Student: What surface does this nanobody cover on its target, a PTS EIIA type-1 domain-containing protein from Buchananella hordeovulneris?

Target: MSLRLSSPLSGTIVALPEVPDAAFADELLGPTLAIAPSPGEHAVRAPCAGRVFKLHPHAFVLATADRLVLVHLGIDTLHLRGEGFTLHVAADDAVSAGQLLVTWDTAVARTRGLSPLTPVVALDGSKLRRKAKPGQVVQTGDLLAIWP

Starting nanobody: QVQLVESGGGLVQAGGSLRLSCAASGRVSSLYIMGWFRQAQGKEREFVATIILDIDLPYYTNSVKGRFTISRDDATNTVYLQMNSLKPEDTAIYYCAAGTPVRTRLLHKRSLYDYWGQGTQVTVSS

Modelled complex:
Amino acid sequence: MSLRLSSPLSGTIVALPEVPDAAFADELLGPTLAIAPSPGEHAVRAPCAGRVFKLHPHAFVLATADRLVLVHLGIDTLHLRGEGFTLHVAADDAVSAGQLLVTWDTAVARTRGLSPLTPVVALDGSKLRRKAKPGQVVQTGDLLAIWP
Amino acid sequence: QVQLVESGGGLVQAGGSLRLSCAASGRVSSLYIMGWFRQAQGKEREFVATIILDIDLPYYTNSVKGRFTISRDDATNTVYLQMNSLKPEDTAIYYCAAGTPVRTRLLHKRSLYDYWGQGTQVTVSS
């Protein structure tokens, strides 16, 4: 079954070499798209339905069937230790596509000199059909990719 | 530079348990993954388990799934391998390994790990 991945927030798709973390830029964790969020606070929403498998203020992993989807909010943002993030769900919660998971004030990361670029990763996947391209502006809920 | 020191190996009866520890020191903020490999006498070093440090996401080789659990303590830069239901086939030298970002999606591949410990012996007797 293919899985449709929607944008968890509004912004602009960026080319992966622009991501300042080689693990994401080189797709070491799996096929990846990256979003440069628009300025300000975001209601970060689930890119697909699933169960919250991992949950941190700065990142979450959703499980659906045998697939794991990572959304990583910013780069090196674990060092913010939760500042700028508000969680609205708990680990093991069942969530719907588009459900609010995290409120994120991107200004906190920017003020601390951290990149707000946001990878969306098909963890350990072999193939991703990308529907959004670098330079494209996306809104929350727009189709980013299909994981066949 | 990163240094890795393993501990917790030993002799245990089949069906028993051991917990291995690996303490990392040095430039640990650059690490992306930490994990365990093992090498039985006369065999090649094989992947056992690894954890993606940023998100605490574990990966296991199939033969240890359900029996071994990898975890970490962020405050002490230590990863653990809890080994339950041990079998004689688990007898090996266990090596802690750590890496910075690499170019492949094959997290089980030995070449992805830049730093290695000296190993700790685990012996499982019947």

Tutor: It covers strands and neighboring loops that mix hydrophobic and polar side chains. Its CDR2 lies against target residues including K54, H56, H58, L70, H72 and D124, while CDR3 meets the loop around L28. Numbering is sequential along each chain, not an antibody scheme. All structures and outcomes here are computed, and none has been confirmed by experiment.

Student: Each round is compared with the parent sequence, the best so far. What does Y to K at position 32 do?

Tutor: Predicted binding is stronger, so K32 is carried forward. This CDR1 tyrosine rests against target A23, whereas lysine forms a salt bridge with target D21. The pose also shifts, letting binder Y59 hydrogen-bond to target D124, so the benefit may extend beyond the charge pair.

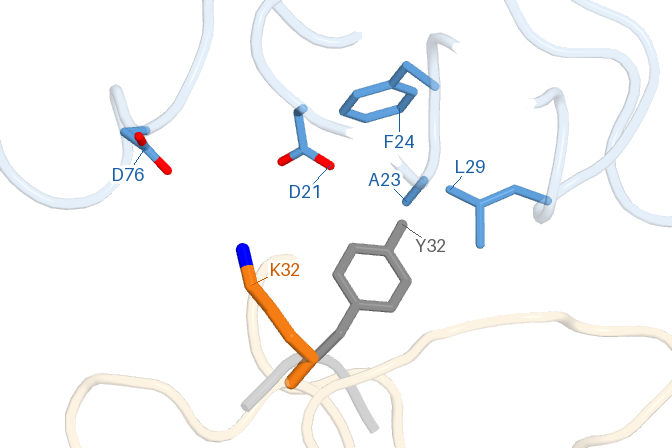
Y to K at position 32 near target D21 and A23, with the old side chain gray, the new one orange and target residues blue. The close-ups each come from a single predicted structure, whose polar contacts are dashed; the text counts only contacts that most of the models share.

Student: And L to F at position 57, in CDR2?

Tutor: It makes predicted binding much weaker. Leucine touches target F53, and the ring reaches L68 and L123 too. But the pose moves and CDR3 loses contacts with target L28 and L29, suggesting that the extra bulk displaces the binder.

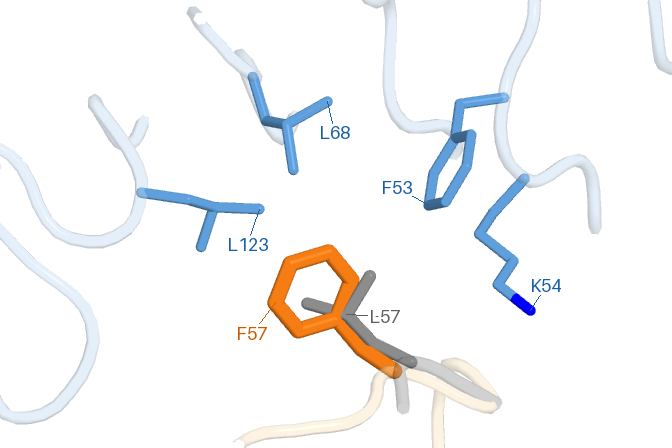
L to F at position 57, with target F53, L68 and L123.

Student: What about Y to F at position 59?

Tutor: Predicted binding is far weaker. Phenylalanine lacks the hydroxyl that bonds to target D124, and it keeps no lasting contact. CDR3 contacts slip as well, so that hydroxyl probably helps fix the pose.

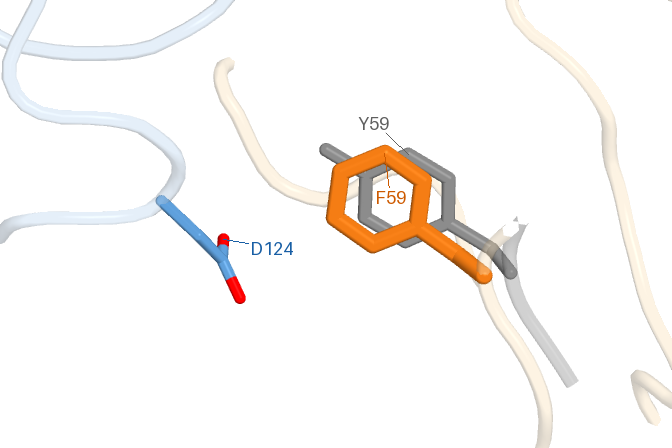
Y to F at position 59, with target D124.

Student: How does I to F at position 52 fare?

Tutor: The result is weaker predicted binding. Isoleucine only grazes target L29, while phenylalanine leans on both L29 and A23. The binder shifts, however, losing the bond from its Y59 to target D124 and the salt bridge from its D56 to target K54. The added packing apparently fails to compensate.

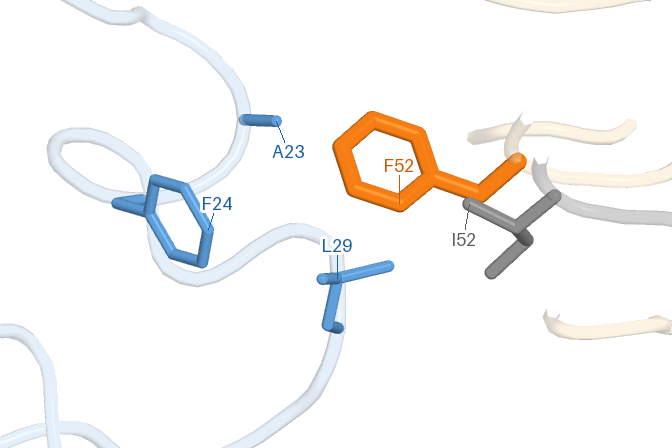
I to F at position 52, with target A23, F24 and L29.

Student: Suppose we change I to R at position 55?

Tutor: Predicted binding becomes much weaker. Isoleucine sits against target L70, with its backbone bonded to target H56. With arginine, no reliable arrangement emerges, plausibly because a long, charged side chain suits this hydrophobic spot poorly.

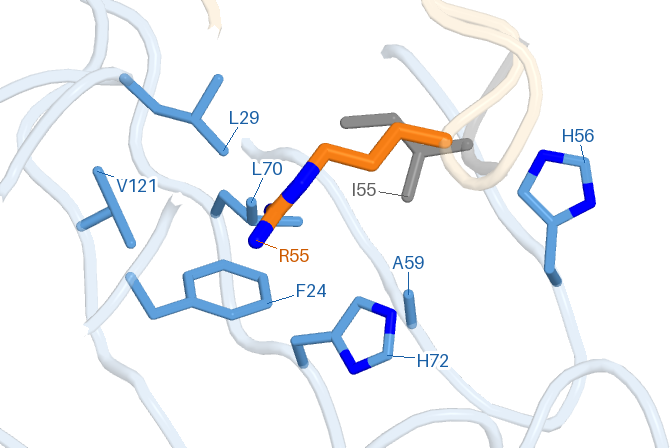
I to R at position 55, laid onto the parent's pose, with target H56, L70 and H72.

Student: In CDR3, what comes of T to K at position 104?

Tutor: Far weaker predicted binding. Threonine pairs backbones with target L28, touches L29 and hydrogen-bonds to D124. Lysine merely brushes L28, and binder Y59 also loses its bond to D124. A short hydroxyl side chain seems to fit here better than a long one, even one opposite in charge to the aspartate.

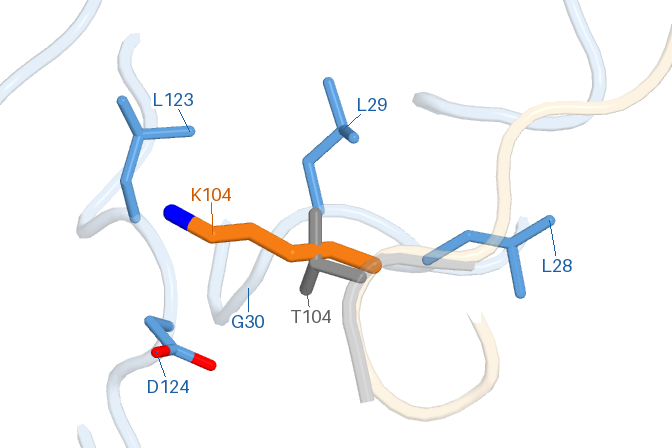
T to K at position 104, with target L28, L29 and D124.

Student: What happens with P to F at position 58?

Tutor: Binding is predicted to be much weaker. Either residue hardly reaches target K54, so direct contact explains little. Binder D56 loses its salt bridge and some CDR3 packing goes, perhaps because proline's rigidity shapes CDR2.

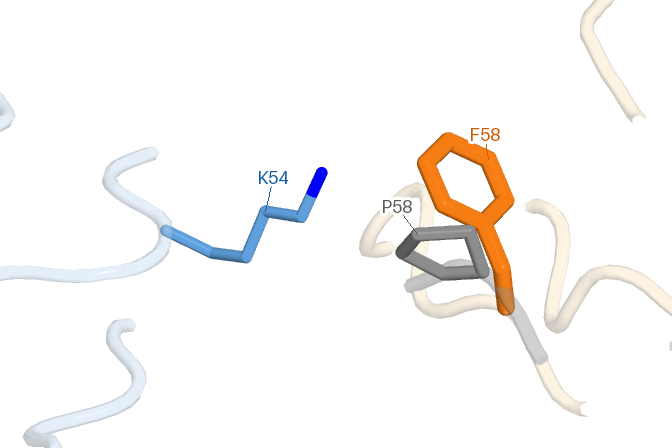
P to F at position 58, with target K54.

Student: What if I to Q at position 33, D to L at 56, T to I at 104 and R to K at 105 come together?

Tutor: Predicted binding is far weaker, and the complex has no dependable structure. In the parent, binder D56 pairs with target K54, T104 with D124 and R105 with the G125 backbone, while I33 has no stable contact. No single substitution can be blamed.

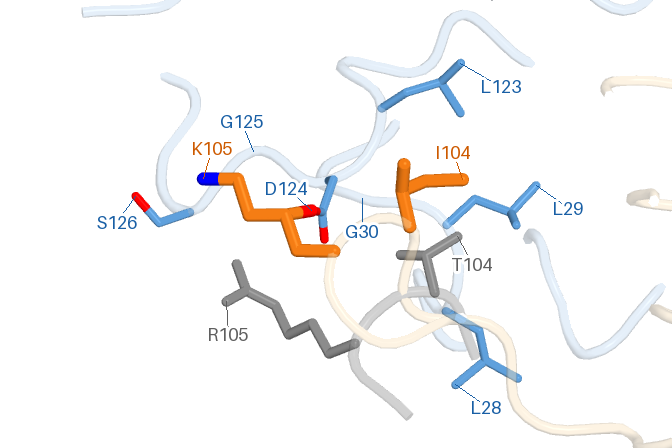
T to I at position 104 and R to K at 105, with target L28, D124 and G125.

Student: And R to Y at position 105 alone?

Tutor: That gives much weaker predicted binding. Arginine's bond to the target G125 backbone disappears, and tyrosine only skims L28. Binder T104 also loses its bond to target D124, so the ring may disturb its neighbor.

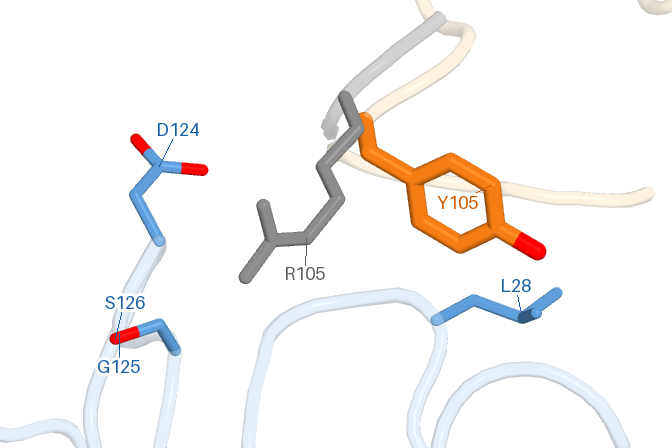
R to Y at position 105, with target L28, D124 and G125.

Student: How about D to S at position 54, L to I at 57, R to G at 103 and R to F at 105?

Tutor: Together they leave predicted binding far weaker, with the binder's placement uncertain. Binder D54 normally hydrogen-bonds to target H58 and H72, and the other positions meet target F53, L28 and G125. Losing the carboxylate could matter, but this round cannot isolate it.

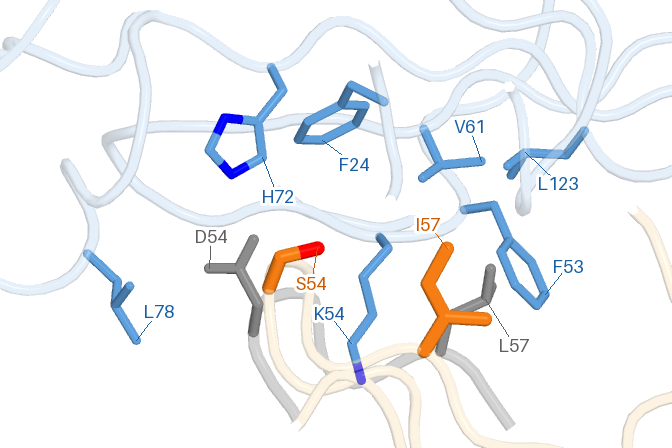
D to S at position 54 and L to I at 57, with target F53, H72 and L123.

Student: Take I to V at position 52, D to S at 54, D to E at 56 and T to I at 104.

Tutor: Predicted binding is much weaker here. Binder V52 loses touch with the target, S54 keeps only the backbone bond to target H58, and E56 makes no salt bridge. I104 adds packing, but neither it nor Y59 hydrogen-bonds to target D124. Backbone contacts and packing seem insufficient without the polar side-chain bonds.

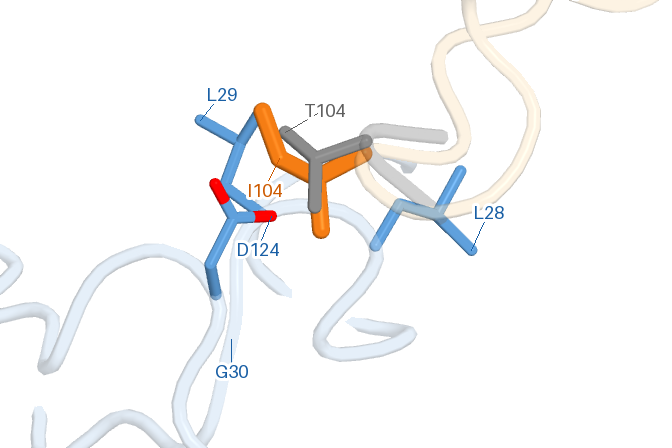
T to I at position 104, with target L28, L29 and D124.

Student: What does R to N at position 103 bring?

Tutor: Stronger predicted binding, and N103 joins the parent sequence. Both residues lie against target L28, while binder D56 trades its salt bridge with target K54 for packing against H56. These contacts do not clearly explain the gain, but they suggest that bridge is dispensable.

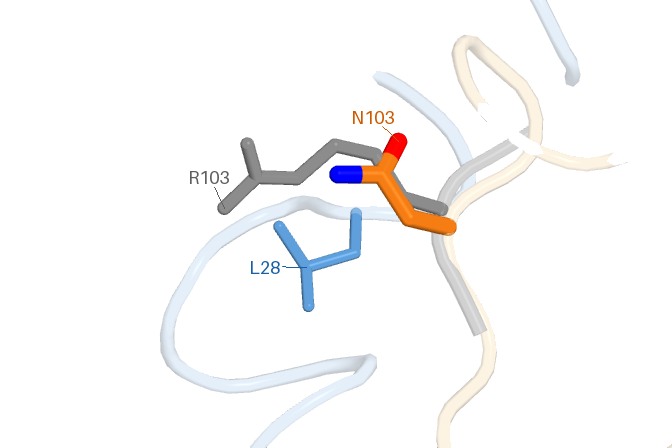
R to N at position 103, with target L28.

Student: And D to S at position 54, D to G at 56, T to V at 104 and L to E at 112?

Tutor: Predicted binding turns far weaker, and no trustworthy pose is found. Binder L112 has no regular contact, but the other substitutions remove side chains that engage target H58, H72, H56 and D124. Their separate costs are unknown.

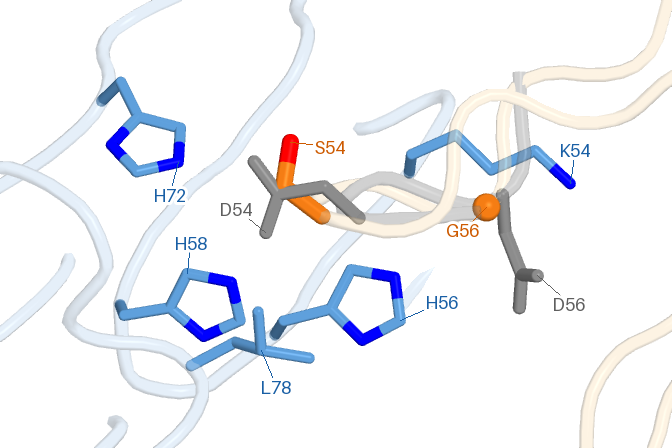
D to S at position 54 and D to G at 56, with target H56, H58 and H72.

Student: What about K to R at position 109?

Tutor: Predicted binding is much weaker. Neither residue holds a contact with the target, and binder D56 simply returns from target H56 to its salt bridge with K54. The contacts leave this loss unexplained.

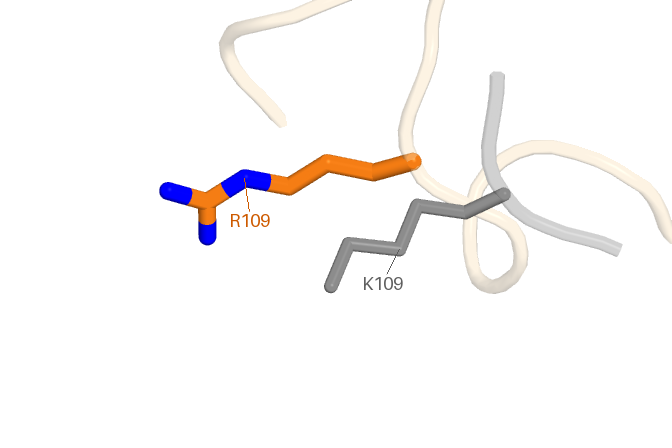
K to R at position 109, with no target residue close enough to draw.

Student: How does R to K at position 105 do by itself?

Tutor: Predicted binding is essentially unchanged, so the parent sequence stays. Arginine now only grazes target E27 and G125, and lysine makes no persistent contact. Unlike tyrosine, it preserves a flexible positive side chain, which may be why it is tolerated.

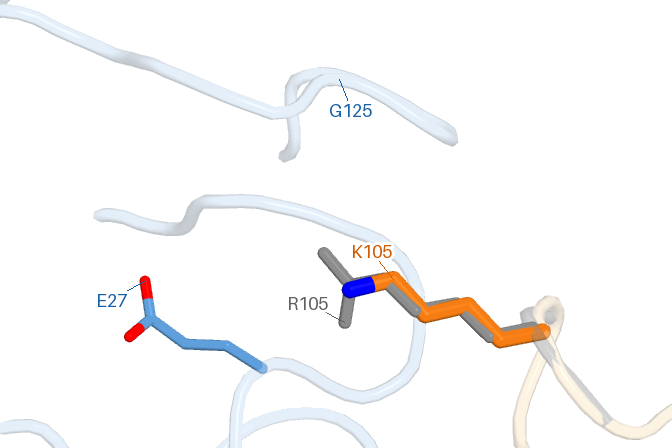
R to K at position 105, with target E27 and G125.

Student: And T to P at position 100, R to K at 105, L to E at 106 and K to R at 109?

Tutor: This combination makes predicted binding stronger and is kept. Binder K105 lightly brushes target D124, G125 and S126, and the other positions stay out of steady contact. Binder V102 and N103 even lose packing on target L29 and L28. A change in CDR3 shape is possible, but no substitution earns individual credit, and R109 alone was unfavorable.

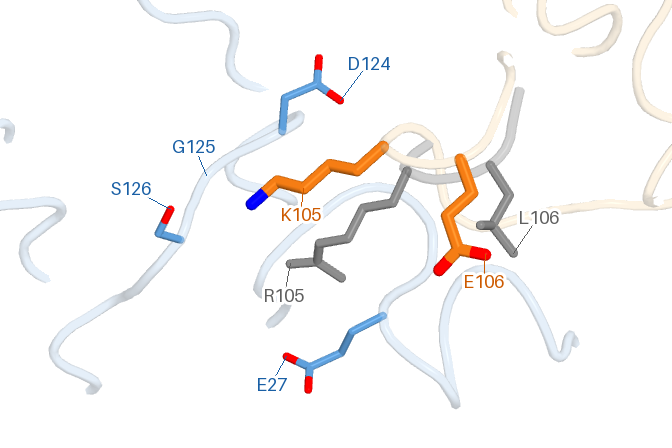
R to K at position 105 and L to E at 106, with target D124, G125 and S126.

Student: Which design is best overall?

Tutor: That one, whose predicted binding is far stronger than at the start, with a confidently modelled interface. It carries K32, P100, N103, K105, E106 and R109.

Final nanobody: QVQLVESGGGLVQAGGSLRLSCAASGRVSSLKIMGWFRQAQGKEREFVATIILDIDLPYYTNSVKGRFTISRDDATNTVYLQMNSLKPEDTAIYYCAAGPPVNTKELHRRSLYDYWGQGTQVTVSS

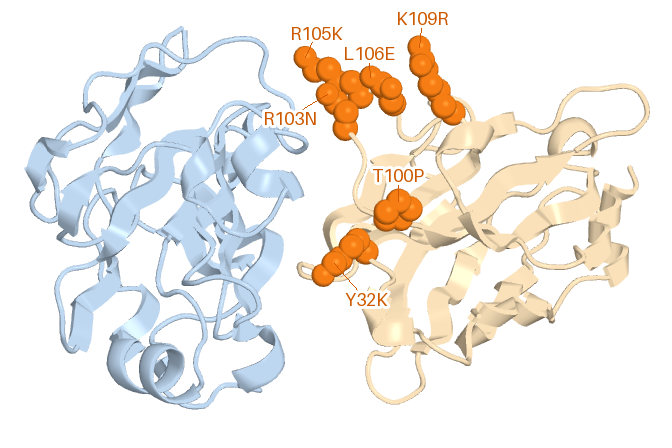
The final complex, with the target pale blue, the binder pale orange and side chains differing from the start as orange spheres.

Student: So what does this target want from a binder?

Tutor: The predictions favor an interface carried by CDR2 and binder T104. Binder D54 offers a carboxylate to target H58 and H72, and the backbones of I55 and D56 bond to target H56 and K54. Aliphatic side chains suit 55, against target L70, and 57, against F53 and L123. Binder Y59 and T104 supply hydroxyls to target D124, with T104 also pairing backbones with L28.

Around that core, they favor lysine at 32, although its salt bridge is not among the final contacts, asparagine at 103, and arginine or lysine at 105. They disfavor aromatic rings at 52, 57, 58 and 105, long positive side chains at 55 and 104, and loss of the hydroxyls that hold target D124.